Our target is a bacterial WGR domain-containing protein, or possibly one domain of it. Here is its sequence: MRRSYRIYGIKDGGKEQFVTSVSNAADGKQAHQDMKKQGYFDVLRCRDVLGGLRFEYNLITGKKTA

The site combines a helical stretch with neighboring loops and part of a strand. Against it we have an antibody Fv, numbered sequentially along each chain: VH: QVQLQESGPGLVKPSETLSLTCTVSGGSIKHVYLYWGWIRQPPGKGLEWIGSIQYDGRTYYNPSLKSRVTISVDTSKNQFSLKMNSMTAADTAVYYCARLRKIQLNLKKPPPIIPIEYWGQGTLVTVSS VL: QSALTQPPSVSGAPGQRVAISCTGSSANIGSDNNAHWYQQLPRTAPKLLIYGTSYRPSGVPDRFSGSQSGTSASLVITGLQPEDEADYFCQSSDRSLTQLVFGTGTKVTVL

Predicted complex (target, then binder):
Amino acid sequence: MRRSYRIYGIKDGGKEQFVTSVSNAADGKQAHQDMKKQGYFDVLRCRDVLGGLRFEYNLITGKKTA
Amino acid sequence: QVQLQESGPGLVKPSETLSLTCTVSGGSIKHVYLYWGWIRQPPGKGLEWIGSIQYDGRTYYNPSLKSRVTISVDTSKNQFSLKMNSMTAADTAVYYCARLRKIQLNLKKPPPIIPIEYWGQGTLVTVSS
Amino acid sequence: QSALTQPPSVSGAPGQRVAISCTGSSANIGSDNNAHWYQQLPRTAPKLLIYGTSYRPSGVPDRFSGSQSGTSASLVITGLQPEDEADYFCQSSDRSLTQLVFGTGTKVTVL
Repeated sequence: MRRSYRIYGIKDGGKEQFVTSVSNAADGKQAHQDMKKQGYFDVLRCRDVLGGLRFEYNLITGKKTA
Repeated sequence: QVQLQESGPGLVKPSETLSLTCTVSGGSIKHVYLYWGWIRQPPGKGLEWIGSIQYDGRTYYNPSLKSRVTISVDTSKNQFSLKMNSMTAADTAVYYCARLRKIQLNLKKPPPIIPIEYWGQGTLVTVSS
Repeated sequence: QSALTQPPSVSGAPGQRVAISCTGSSANIGSDNNAHWYQQLPRTAPKLLIYGTSYRPSGVPDRFSGSQSGTSASLVITGLQPEDEADYFCQSSDRSLTQLVFGTGTKVTVL
């Protein structure tokens, strides 16, 4: 079974909100660019299907924060 | 949580300058999506946008007020400020600071929008001799 | 300067539906998603009620809804409650986000 990851957004340090699922790096990169351009969320968080944290980016600074 | 608090004198003499400061807590003023605004409301009347500022110093002013308004930002203090010259009785109002967010809801159908997300509690400024 | 036009007042009994119009121009309300609504309870600051024409921030009851058509936007309150008695303002902006404009305001009275 190939990888599936869930993308979440966080606004003002609040509860994570589900945005989309991705199954490859290109779709993940596209989701990142879209969220940055939309300007609604401050943080992008990626989890695996078991809920494990994979990584987290600050969309304002571009820095990986986890 | 993000909070906005206005501070400054509540009484200003005619012809003098109003100076107000908004202190932002629970979040950084240095934020590329955010605009920091001033809005006023004369007692019993409607809302008037005065102007906005981005953290890098870019300002946007209501054309009817811009000749006597200056908005500034101090990112090190997490504050932004309003100065309004030549105050008259017509300027008596509650003054609000505000946080606005630029949002592109539909990436294929611009333009973006800019709702006001949070308001300060407001401070009454009375212009009286 | 150029305010968006709202009715001065609307009223309804508890449980009823009221609607508030906000009329602007192609330069503001005529843009998609470009109507925002604020509730101002007596002696308090305004609070964001609806943004992007129809989106509710967290904590806003679903009896509040918004829509737009042409250069007009509408806020609807269903199941009117006594605590909904307040002033309601719409707000929009130009396409470059350099000018903001508020509506003239509508007083909602619960009978």

The structures are all computed, and every statement about binding is a prediction from those models, with no measurement behind it.

On the target, the helix offers D34, K36, K37 and Q38, the strand D42, and the loops K11, D12, G39, Y40, F41 and I60. The binder initially meets them mostly through CDR-H1 and CDR-H3 of VH. Each design is compared with the parent sequence, meaning the best one so far.

We begin with VH L107F, in CDR-H3, and predicted affinity decreases. Leucine rests against target D34, K37 and Q38, whereas phenylalanine leaves the model without a reliable pose. A rigid ring may be too bulky for this helical surface.

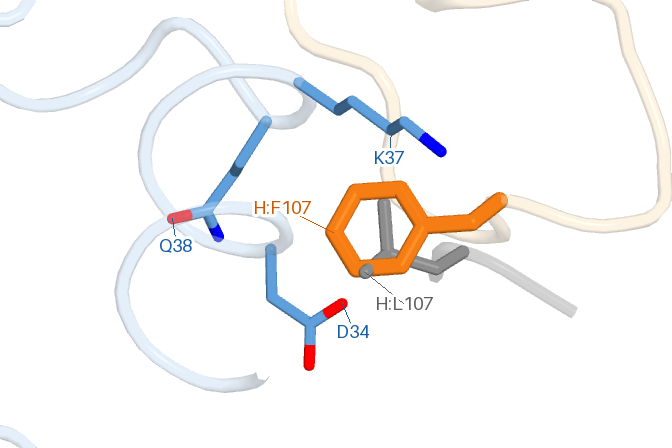
VH L107F beside target D34, K37 and Q38, with the old side chain in gray, the new one in orange and target residues in blue. Throughout, dashed lines are the polar contacts of just the one model drawn; the description keeps to bonds found in a majority of the models.

With VH K102Y, in the same loop, predicted affinity decreases. The lysine only grazes target Q38 and G39, yet with tyrosine the complex cannot be modeled with confidence. Such slight contacts don't explain the loss.

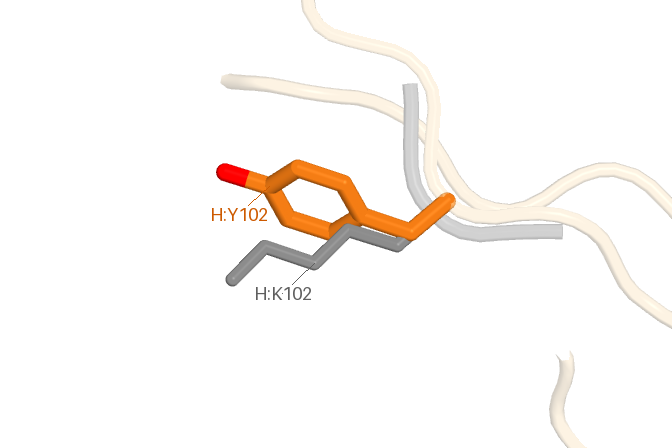
VH K102Y, with no target residue near enough to draw.

VH K102G also lowers predicted affinity, and again the pose is uncertain. Since both a ring and the absence of a side chain fare worse, lysine may contribute through its charge or by shaping the loop.

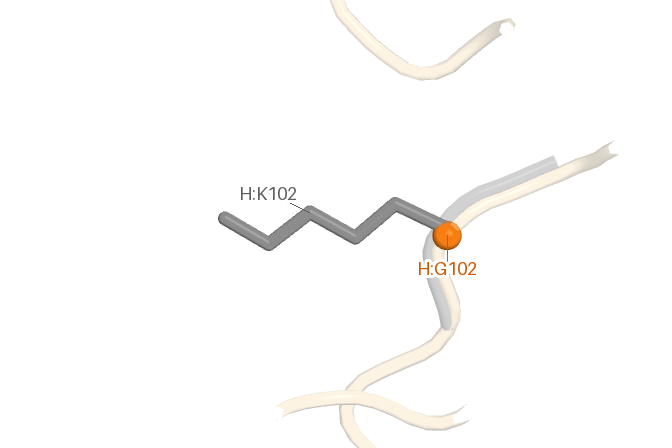
VH K102G, with no target residue close enough to show.

Next comes VH L105M, also in CDR-H3, and predicted affinity increases. Leucine brushes target Q38, while methionine has no consistent contact, so no new interaction accounts for the gain. Perhaps the flexible, unbranched chain suits the loop better. M105 joins the parent sequence.

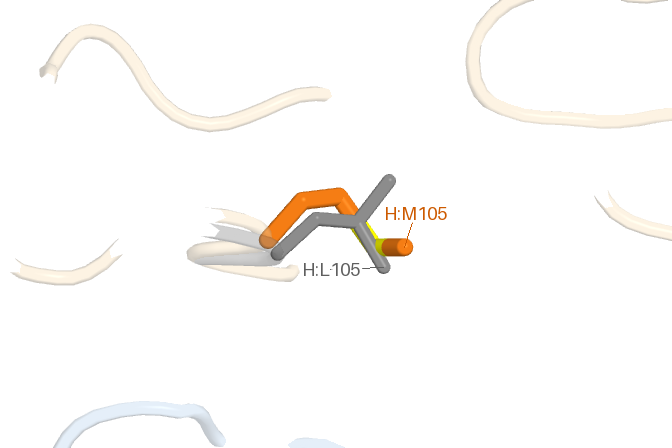
VH L105M, with no target residue within drawing range.

For the pair VH Y33R/I103A, predicted affinity decreases. In the parent, VH Y33 of CDR-H1 hydrogen-bonds to the backbone of target K36 and lies against G39 and I60, while VH I103 of CDR-H3 leans on target Y40. The mutant has no dependable pose. Arginine brings positive charge near target lysines and alanine removes nonpolar surface, and either could be responsible.

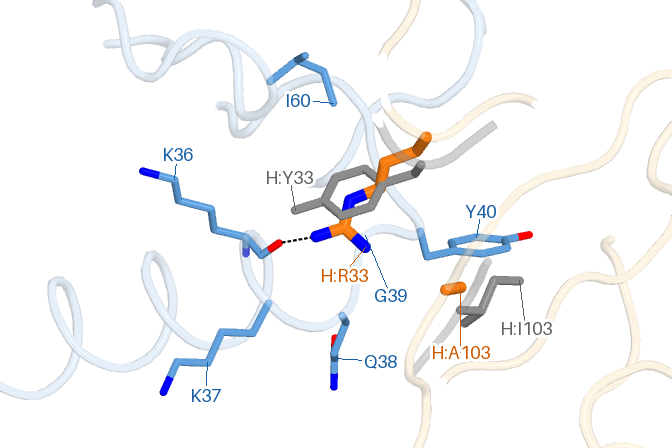
VH Y33R/I103A with target K36, K37, Q38, G39, Y40 and I60.

Now take VH Y33H, for which predicted affinity increases sharply. Histidine keeps the contact with target G39, but here gives up tyrosine's hydrogen bond to K36 and its contact with I60. Those losses hardly explain a gain, though a compact polar ring may fit more easily where the helix ends. We carry H33 forward.

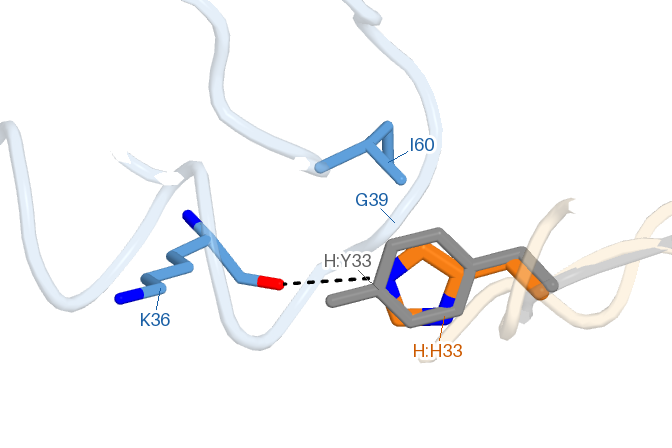
VH Y33H with target K36, G39 and I60.

Further along CDR-H3, VH P112Y brings a decrease in predicted affinity. Neither residue touches the target consistently, although VH Q104 gains a contact with target K37. Proline restricts the backbone, so it may help hold this long loop in shape.

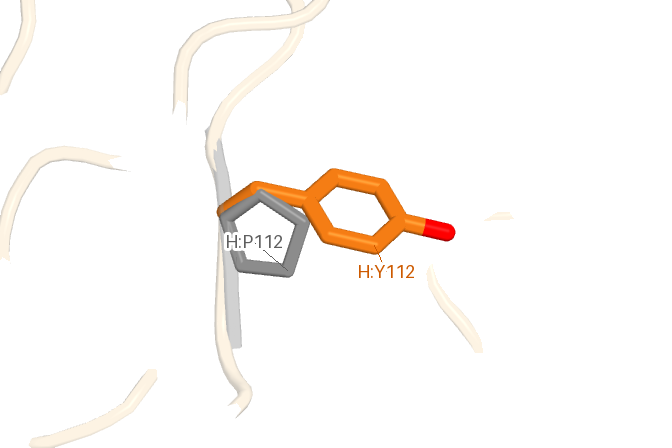
VH P112Y, with no target residue near enough to appear.

At the end of that loop we try VH Y118G, and predicted affinity decreases. Tyrosine hydrogen-bonds to target D12, which glycine has no side chain to reach. VH R101 also stops resting against target K11, suggesting that the tyrosine supports its neighbors too.

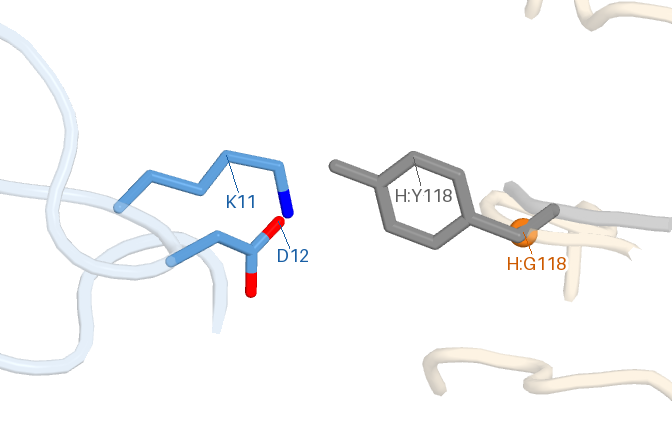
VH Y118G with target K11 and D12.

Predicted affinity decreases for VH E117D with VL Y51R. In CDR-H3, aspartate keeps glutamate's salt bridge to target K11, and stays near the like charge of D12. In the VL framework, arginine lies against target Y40, which tyrosine only skims. Meanwhile VH R101 loses its packing with target K11. The shorter acid or the added positive charge could be disturbing this cluster, but we cannot separate them.

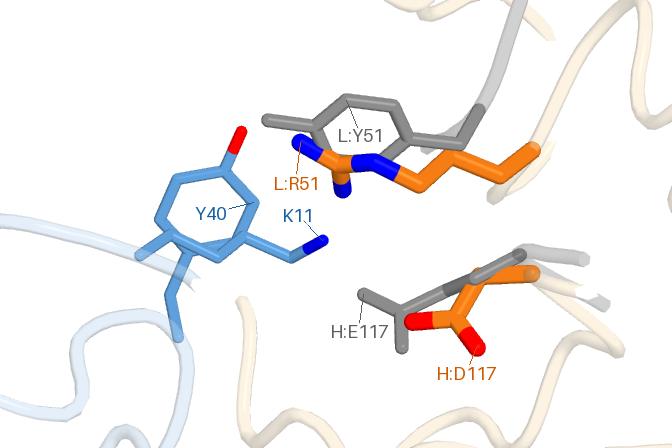
VH E117D and VL Y51R with target K11 and Y40.

Returning to the residue facing the helix, VH L107N decreases predicted affinity. Leucine spans target D34, K37 and Q38, but asparagine makes only a glancing contact with K37. Even polar side chains have nonpolar stems, and together with the phenylalanine result this suggests they suit a medium-sized aliphatic partner.

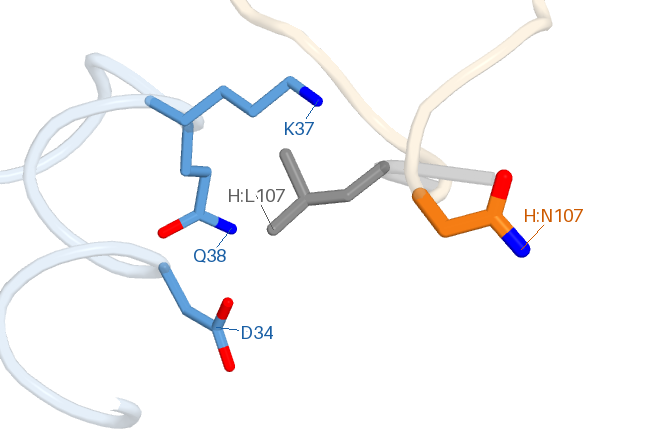
VH L107N with target D34, K37 and Q38.

When VH R99N is combined with VL Y51W, predicted affinity decreases steeply. The CDR-H3 arginine forms a salt bridge with target D12, despite lying near K11, and asparagine has no lasting contact. Tryptophan settles against target Y40, and VH Y118 against D12. However, VH H31 loses its hydrogen bond to target D42, and VH R101 its packing with K11. The missing salt bridge is a plausible cause, though tryptophan's bulk may contribute.

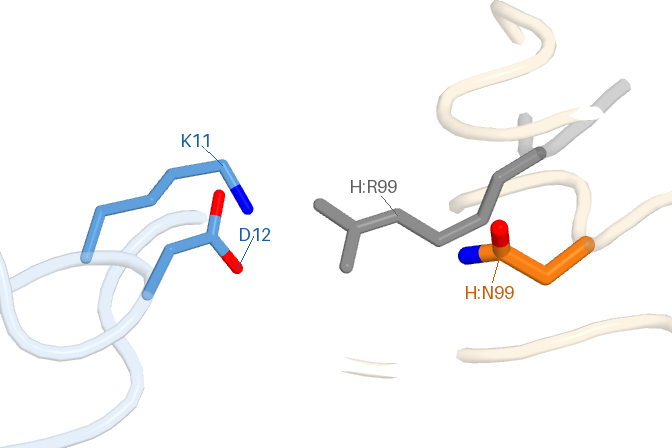
VH R99N with target K11 and D12.

With VH I103Q, we see predicted affinity decrease. Isoleucine sits against the ring of target Y40, while glutamine only grazes Q38, G39 and Y40. A flexible amide probably offers that ring a poorer packing surface.

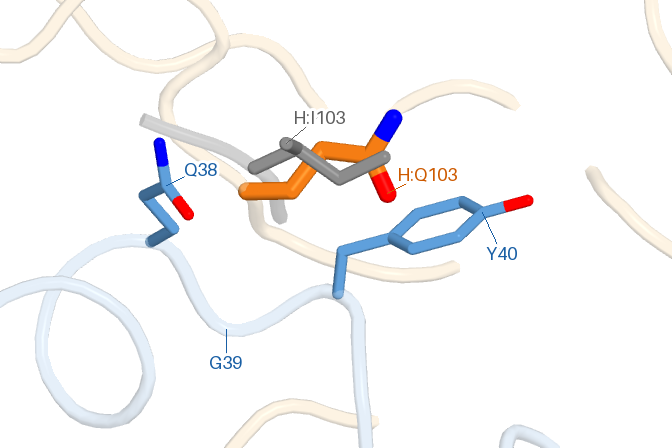
VH I103Q with target Q38, G39 and Y40.

VH R101H/I103R produces a large decrease in predicted affinity. In the parent, R101 of CDR-H3 forms a salt bridge with target D42, hydrogen-bonds to the backbone of G39 and Y40, and lies against K11 and Y40. The double mutant yields no trustworthy pose. Histidine, shorter and mostly neutral, seems unlikely to sustain that network, but the simultaneous loss of isoleucine prevents us from assigning blame.

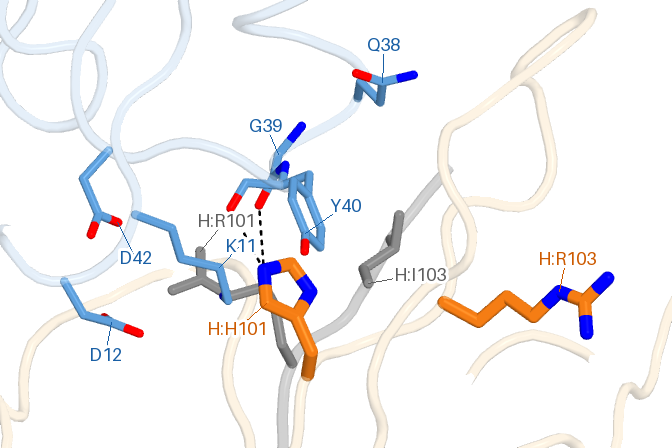
VH R101H/I103R with target K11, D12, Q38, G39, Y40 and D42.

For VH R99F with VL Y51F, predicted affinity decreases. The salt bridge to target D12 disappears, the VL phenylalanine meets target Y40, and the binder shifts. VH H31 trades target D42 and I60 for a hydrogen bond to the backbone of K37, and VH H33 moves from G39 to K37 and Q38. This suggests that R99 helps fix the pose, although neither mutation is tested alone.

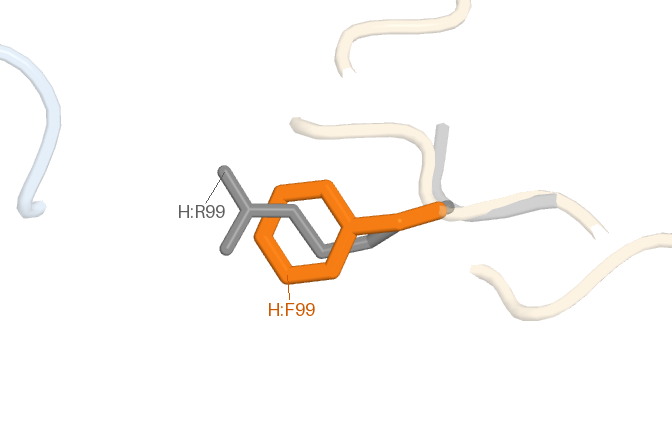
VH R99F, with the old binder overlaid on the new pose and no target residue close enough to draw.

With VH H31N/I103H, predicted affinity increases. In CDR-H1, asparagine keeps the contact with target I60 but loses histidine's hydrogen bond to D42. At VH 103, histidine retains the packing with target Y40 and adds G39. VH M105 now touches Y40 as well, and its backbone hydrogen-bonds to Q38. A flat ring may seat the loop more snugly here, though the gain belongs to the pair. Both mutations are kept.

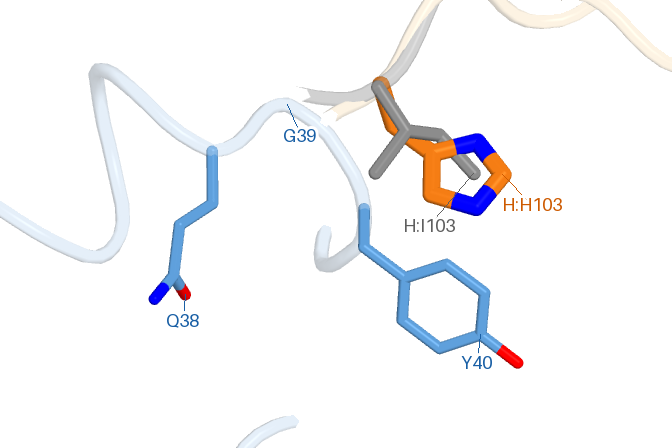
VH I103H with target Q38, G39 and Y40.

That gives us the best design overall, VH H31N/Y33H/I103H/L105M with VL unchanged: VH: QVQLQESGPGLVKPSETLSLTCTVSGGSIKNVHLYWGWIRQPPGKGLEWIGSIQYDGRTYYNPSLKSRVTISVDTSKNQFSLKMNSMTAADTAVYYCARLRKHQMNLKKPPPIIPIEYWGQGTLVTVSS VL: QSALTQPPSVSGAPGQRVAISCTGSSANIGSDNNAHWYQQLPRTAPKLLIYGTSYRPSGVPDRFSGSQSGTSASLVITGLQPEDEADYFCQSSDRSLTQLVFGTGTKVTVL

Its predicted affinity is far higher than the starting design's, and its interface is modeled with confidence. In this model, VH H33 does hydrogen-bond to the backbone of target K36.

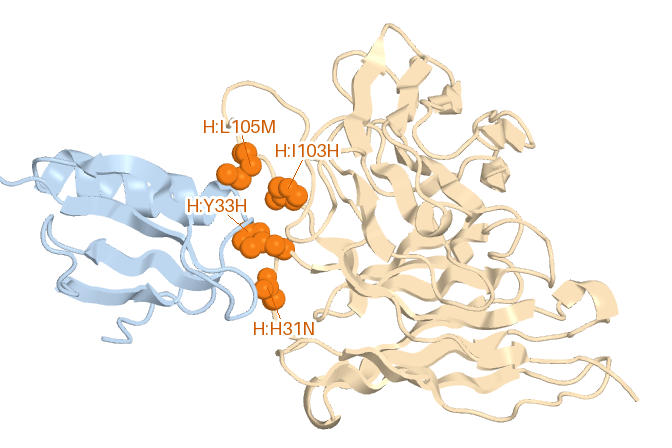
The final complex, with the target in pale blue, the binder in pale orange and side chains that differ from the start as orange spheres.

So what does this target want? The predictions favor a charged network at the base of CDR-H3: arginine at VH 99 for target D12, arginine at VH 101 for D12, D42 and the G39–Y40 backbone, glutamate at VH 117 for K11, and tyrosine at VH 118 to hydrogen-bond with D12. Of these, only the tyrosine is tested alone.

Around the end of the target's helix, they favor histidine at VH 33, methionine at VH 105 and leucine at VH 107, with VH Q104 pairing backbone to backbone with target Q38. Asparagine at VH 31, against target I60, and histidine at VH 103, against G39 and Y40, are favored together.

They argue against phenylalanine or asparagine at VH 107, glutamine at VH 103, and removing either arginine. VH K102 and P112 are best left in place despite making little or no contact. Finally, extra contact with target Y40 from VL 51 never comes with higher predicted affinity, though it is only tried alongside changes to the charged network.